The site on this Streptomyces cupredoxin domain-containing protein posed a mixed chemical problem. It consisted mostly of loops, with acidic side chains scattered among small hydrophobic patches and exposed backbone, so a binder had to cover a surface on which many groups interact well with water. Nothing was measured in a lab: every structure was predicted, and each effect was judged from how the modelled interface scored.

Target sequence: MPGRLRLTHEGDKAVEAGSSGAIPPVRGHAPQGRKENPMANVSIHDFAFIPGQLAIAAGDTVVWTNEDGTDHTVTADDGSFDSGAFGQGGTSSRTFTLSGTFPYHCDIHPEMTGTVTVT

Starting nanobody (VHH): QVQLQESGGGLVQAGGSLRLSCAASGITFSGAPLAWYRQTPGKQRERIAIIGPGGKAAYVDSVKGRFTISRDDAKNTMYLQMNSLIPEDTAVYYCNLKFYEGSDVDNFWGRGTQVTVSS

Here is the predicted structure of the unmutated complex.
Amino acid sequence: MPGRLRLTHEGDKAVEAGSSGAIPPVRGHAPQGRKENPMANVSIHDFAFIPGQLAIAAGDTVVWTNEDGTDHTVTADDGSFDSGAFGQGGTSSRTFTLSGTFPYHCDIHPEMTGTVTVT
Amino acid sequence: QVQLQESGGGLVQAGGSLRLSCAASGITFSGAPLAWYRQTPGKQRERIAIIGPGGKAAYVDSVKGRFTISRDDAKNTMYLQMNSLIPEDTAVYYCNLKFYEGSDVDNFWGRGTQVTVSS
């Protein structure tokens, strides 16, 4: 067996999905004080994750977009996820279902760090 | 056939130093991030240091200031200088190479070398 990982690095399944895979329908009004968009965006620019500290709710999806001209990874410090390498204009996403603090880095550029805090 | 071989482990008194080496055959370190992991019985393997192909490094808090990871790509060898050792550093230390090919990640591991720090 080659040392290559067979499992996807974008979650516990081969499919990018939110919590349960269902997107709540848009109603005529949204409840006050609740997030209107379960997606959160992190830009990778100038060898940094922007924002570097991201707070989300359990079940939210984070999308990283690489705006640098070189490859980057989104790799959990504890090894629980790894996007693989993706180049300029590429994206990687992950749905966070468990509360906690998830520090991560770029494996290629380990000085690039970020944190997702899930509540 | 890829082989990573750690050396330099052994028994050392608390406060002492050791230098670990990892030599590779069948694959080049150049262009790849490299890491040191350690594992104590009954616990999961922990990444303690990482060094990118550009030579920048990152460490877990428990070893910052005491351990230094370095690489010599011309010799296809990675090092871990361990200073101010404490009994909690007792573990099997593993060399790791991650090879990224797009979204695919290949992990290569050494057999490990035992480090024992006596009080």

Residues were numbered sequentially along each chain, not by an antibody scheme. The starting nanobody was the first running best, and substitutions were carried forward only when a variant displaced the running best.

Variant 1 combined G52N in the binder's CDR2 with Y100D and D106T in CDR3. Y100 had rested against target T73, D82, G84, A85 and D107, hydrogen bonding to the aspartates. G52 had only brushed target D107, I108 and P110, and D106 had grazed target L5. The variant scored far below the running best. No reliable pose emerged, possibly because a carboxylate replaced a well-packed ring beside acidic target residues.

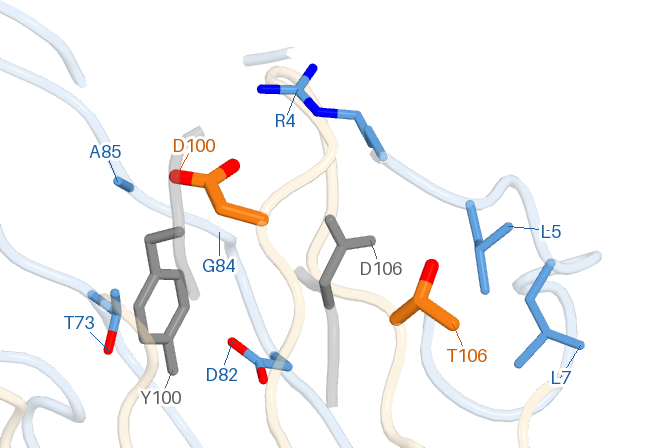
Y100D and D106T are shown near target L5, T73, D82 and A85, with old side chains in gray, new ones in orange and target residues in blue. In every panel, a dashed line is a polar contact in that particular model; a bond that most other predictions lack is treated as absent in the text.

Variant 2 carried P33L in CDR1 and G102L in CDR3. P33 had packed against target D107, while G102 had shared a backbone hydrogen bond with target A85. The pair was expected to reduce affinity sharply. The nanobody could not be placed with confidence. Leucine may have disfavored a loop shape open to glycine, although neither substitution was tested alone.

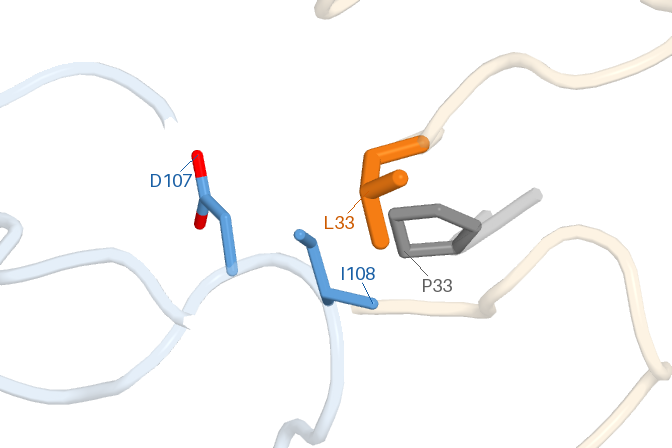
P33L is shown beside target D107 and I108.

Variant 3 altered CDR3 through S103G, D104E and D106R. S103 had lightly touched target H9, S83, G84 and A85, D104 had no consistent partner, and D106 had skimmed target L5. It scored far below the running best. Its binding pose was uncertain, and the faint original contacts did not explain so large a drop.

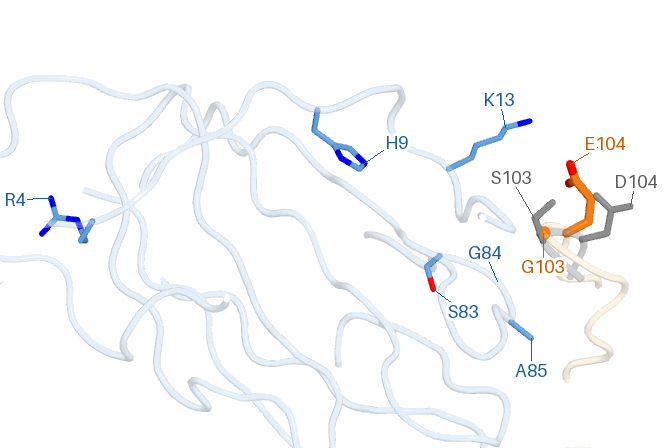
S103G and D104E are shown with target H9, K13, S83, G84 and A85.

In variant 4, Y100A came with S103N and N107E. Y100 had been hydrogen bonded to target D82 and D107, whereas S103 had only grazed the stretch around target G84, and binder N107 had brushed target L5. A large reduction in affinity was predicted. No dependable complex formed in the model, plausibly because alanine offered neither the ring nor the hydroxyl of tyrosine.

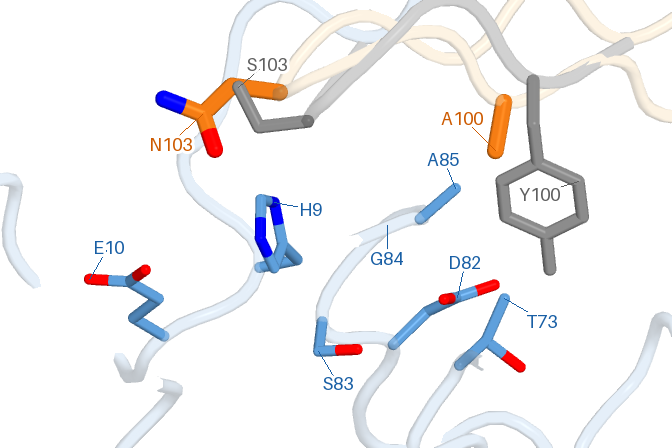
Y100A and S103N, laid onto the earlier design's pose, are shown near target T73, D82, G84 and A85.

Variant 5 introduced K98R, V105S and N107T in CDR3. K98 had formed salt bridges with target D82 and D107, V105 had skimmed target D82 and G84, and N107 had brushed target L5. The result scored below the running best. R98 kept the salt bridges, and S105 and T107 made backbone hydrogen bonds to target L7 and L5, respectively. Binder D104 and D106 also gained salt bridges to target K13 and R4. The added contacts did not explain the decline; perhaps the target's N-terminal stretch offered little, or arginine fitted less neatly than lysine.

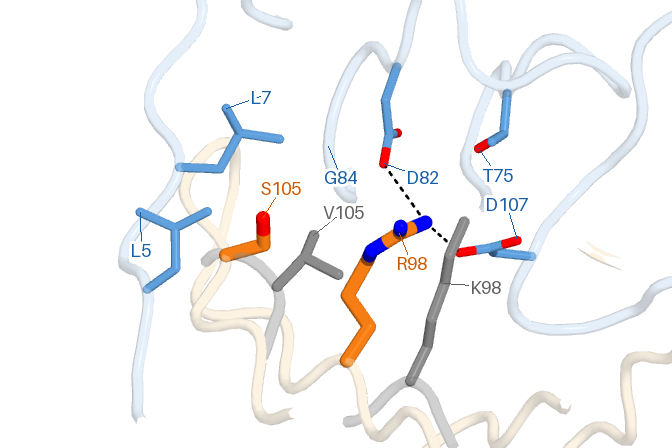
K98R and V105S are shown with target L5, L7, D82 and D107.

Variant 6 brought together I50V in CDR2, K98L and D106E. I50 had lain against target D107 and P110, K98 had paired with target D82 and D107, and D106 had scarcely reached target L5. It scored far below the running best and gave no trustworthy pose. A likely contributor was leucine's inability to offset the charge of the target aspartates.

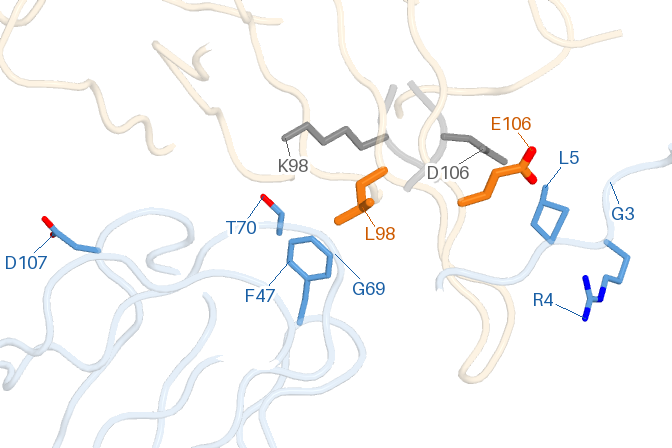
K98L and D106E are shown with target residues including R4, L5 and D107.

Variant 7 paired P33L with Y100F. Both original residues had packed against target D107, and Y100 had also hydrogen bonded to it and to target D82. Predicted affinity was greatly reduced, and the complex was poorly defined. Phenylalanine kept the ring but lacked the hydroxyl, which suggested that the hydrogen bonds mattered, though P33L could also have been responsible.

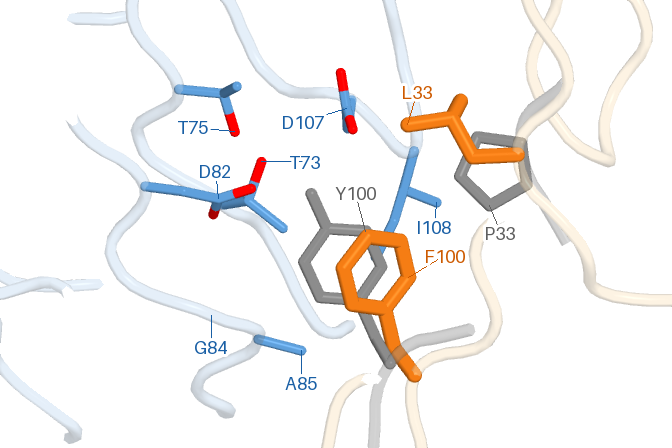
Y100F and P33L, laid onto the earlier design's pose, are shown near target T73, D82, D107 and I108.

Variant 8 contained I50L, K56W and D104E. I50 had contacted target D107 and P110, K56 in CDR2 had leaned on target E111, and D104 had lacked a steady partner. This set scored far below the running best. The pose shifted, with L50 against target H105 and P110, W56 against target E111, and E104 in a salt bridge with target R6. Losing a positive charge beside E111 may have cost more than the new contacts returned.

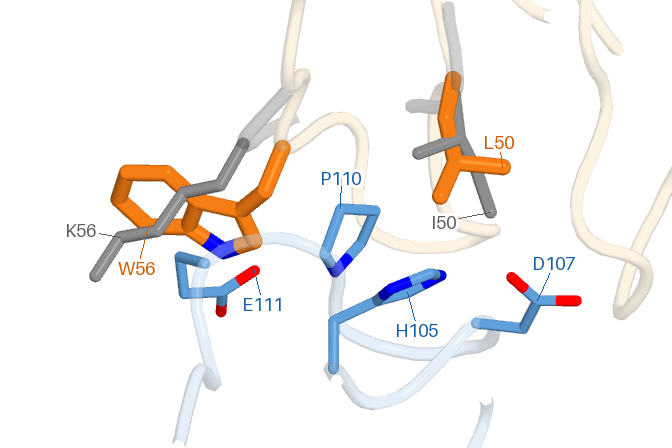
I50L and K56W are shown with target H105, D107, P110 and E111.

Variant 9 made the substitutions K98H and V105K. K98 had bridged target D82 and D107, while V105 had made glancing contact with target D82 and G84. These changes were expected to reduce affinity substantially. No convincing pose was found. Histidine, shorter and mostly neutral, probably could not replace the salt bridges, and lysine at 105 did not rescue the variant.

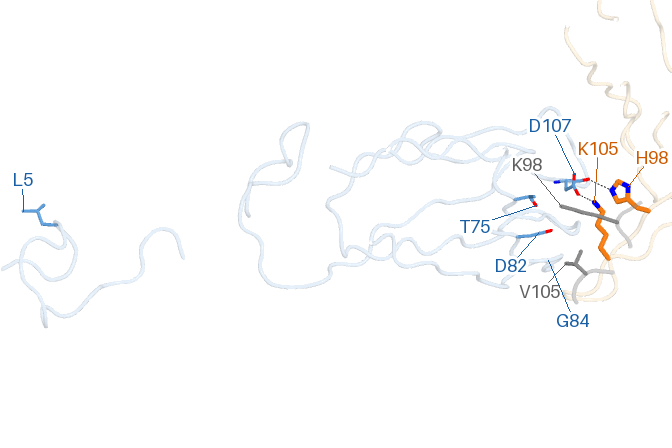
V105K and K98H are shown near target T75, D82, G84 and D107.

Variant 10 joined P53A in CDR2 to D104S. P53 had sat against target I108, and D104 had made no lasting contact. The variant fell far below the running best, with its placement unresolved. Proline may have supplied both a hydrophobic contact and loop rigidity, but an indirect role for D104 remained possible.

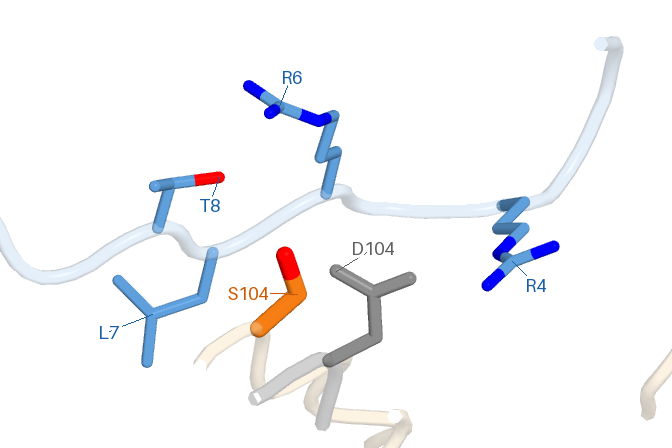
D104S is shown with target R4, R6, L7 and T8.

Variant 11 carried I50R and Y100W. I50 had packed against target D107 and P110, and Y100 had covered the patch around target D82 and D107. It scored far below the running best. The model gave no reliable arrangement; the larger side chains may have crowded the interface, and tryptophan could not present a hydroxyl as tyrosine had.

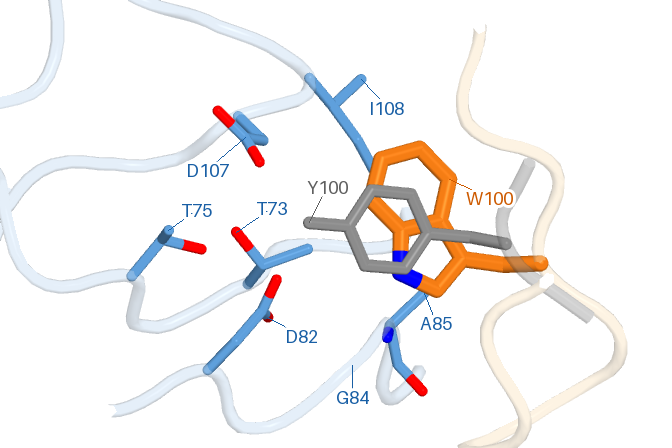
Y100W is shown among target T73, T75, D82, A85 and D107.

Variant 12 comprised P53G, A58L and D104N. In CDR2, P53 had rested on target I108 and A58 on target P110, while D104 had no regular partner. The prediction was for much reduced affinity. G53 and L58 only grazed those same residues, and N104 stayed unengaged. Looser packing over this hydrophobic patch was a plausible cause, even with a larger residue at 58.

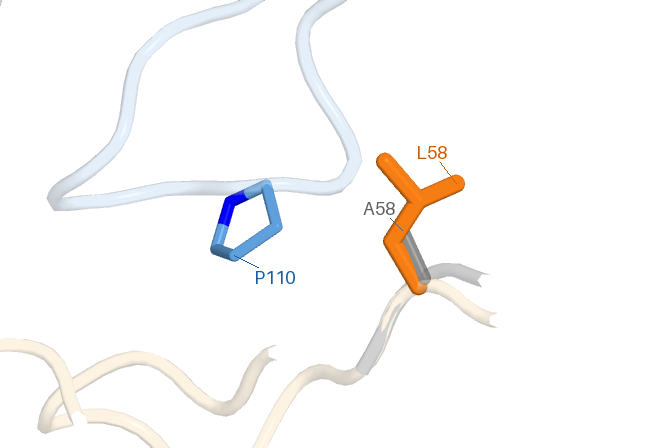
A58L is shown beside target P110.

Variant 13 combined P53A, K98R and D104S. P53 had touched target I108, K98 had paired with target D82 and D107, and D104 had held no steady contact. It scored far below the running best and had no well-defined pose. Arginine at 98 therefore did not rescue the substitutions of variant 10, which may again have driven the loss.

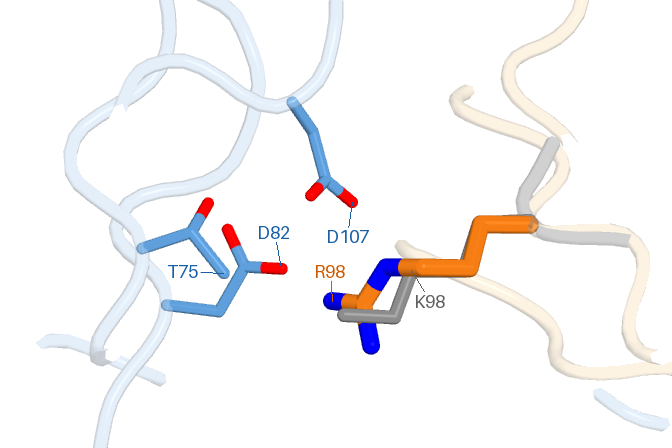
K98R, laid onto the earlier design's pose, is shown with target T75, D82 and D107.

Variant 14 introduced P33I, I50T and G52L. P33 had packed against target D107, I50 against target D107 and P110, and G52 had only brushed that loop. The variant scored above the running best and replaced it. In a shifted pose, I33 reached target D107 and I108, while T50 and L52 lay against target P110. The binder's framework gained contacts too: Y37 packed against target D78, R45 hydrogen bonded to that residue's backbone, and R47 made a backbone hydrogen bond with target D77. Binder P53 and K56 lost their packing on target I108 and E111. The substitutions seemed to have reseated the nanobody, but none could be credited alone.

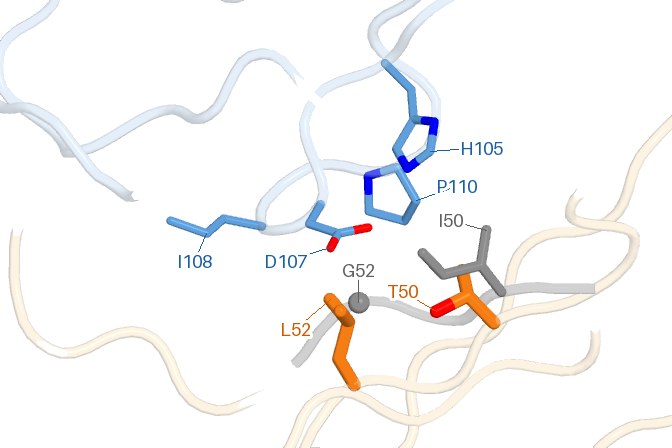
I50T and G52L are shown with target H105, D107, I108 and P110.

Variant 15 added L52Y and F108Y to variant 14. L52 had rested on target P110, and binder F108 in CDR3 had no stable contact. It scored far below the running best. Y52 packed against target I108 and P110 and hydrogen bonded to the backbone of target D107, while Y108 remained unengaged. The pose moved, however, and although binder V105 gained packing on target D82, I33 lost its packing and R47 lost a hydrogen bond to the target P110 backbone. The larger ring at 52 may have displaced its neighbors.

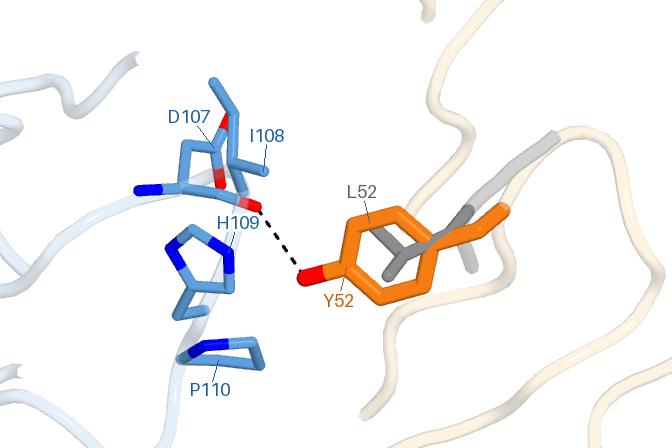
L52Y is shown beside target D107, I108, H109 and P110.

Variant 16, also built on variant 14, carried Y100F and F108M. Here Y100 had retained its packing and hydrogen bonded to target T75, D82 and D107, whereas F108 had no steady partner. Affinity was expected to be strongly reduced, and no credible pose remained. The missing hydroxyl was again the likeliest cause, although methionine at 108 might have disturbed the base of CDR3.

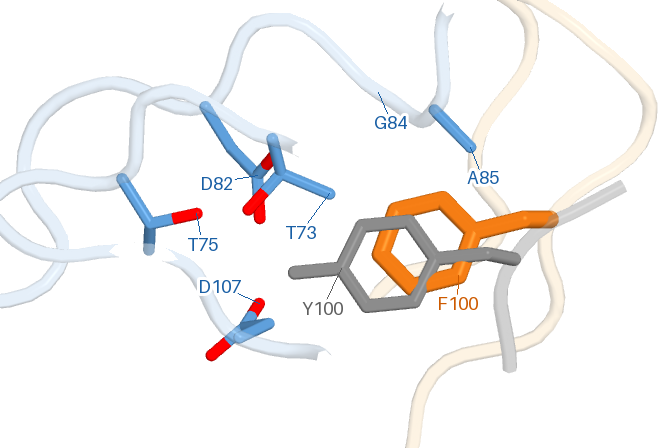
Y100F is shown among target T73, T75, D82, A85 and D107.

Variant 17 applied E101R and S103Y to the CDR3 of variant 14. E101 had no consistent contact, while S103 had packed against target A14 and shared a backbone hydrogen bond with target A85. The pair was expected to enhance affinity, and this variant became the running best. Y103 kept the backbone bond, packed against target F86 and hydrogen bonded to the backbone of target T91. Elsewhere, binder K56 gained a salt bridge with target E111. The tyrosine's reach offered a likely explanation, but R101, though still without a partner, may have helped by reversing a negative charge near an acidic surface.

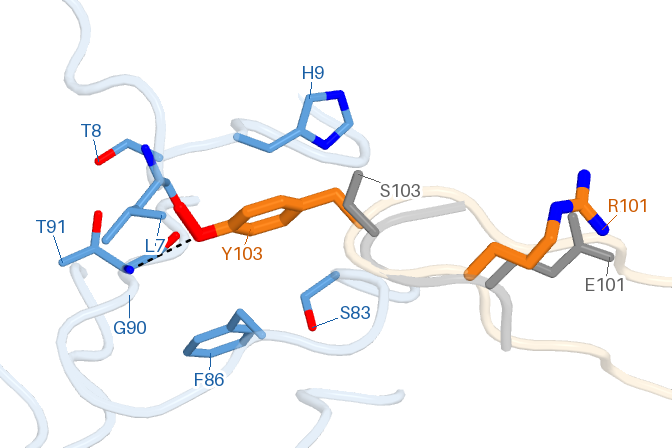
S103Y and E101R are shown with target S83, F86, G90 and T91.

Variant 17 was the best design overall. With P33I, I50T, G52L, E101R and S103Y, it scored far above the starting nanobody and had a confidently predicted interface.

Final sequence: QVQLQESGGGLVQAGGSLRLSCAASGITFSGAILAWYRQTPGKQRERIATILPGGKAAYVDSVKGRFTISRDDAKNTMYLQMNSLIPEDTAVYYCNLKFYRGYDVDNFWGRGTQVTVSS

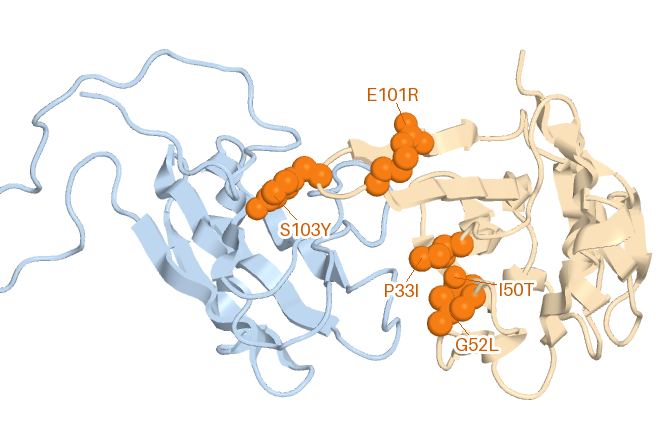
The whole final complex is shown with the target in pale blue, the binder in pale orange and the side chains that differ from the start as orange spheres.

The predictions favored a binder that met target D82 and D107 with lysine at 98 for salt bridges and tyrosine at 100 for ring packing and hydrogen bonds. Every variant that changed either scored lower, though always alongside other substitutions. Nearby, they favored G102 and Y103 pairing with the backbone of target A85, with the tyrosine extending to target F86 and T91.

Over the target loop from D107 to P110, the preferred side chains were small or medium-sized and uncharged: I33, T50 and A58. Leucine at 52 arrived with I33 and T50, although it was not among the final interface's main contacts. At the edges, binder K56 supplied a positive charge for target E111, framework Y37, Q44 and R45 engaged target D78, and R47 held target D77, H105 and P110.

The predictions disfavored variants that removed the charge at 98 or 56, replaced the tyrosine at 100, put leucine at 102 or 58, placed an aromatic ring at 52, or replaced P53 in the starting pose. Extra contacts with the target's N-terminal stretch did not by themselves signal improvement. The favored designs kept the polar core around the target aspartates and added packing and backbone hydrogen bonds around it.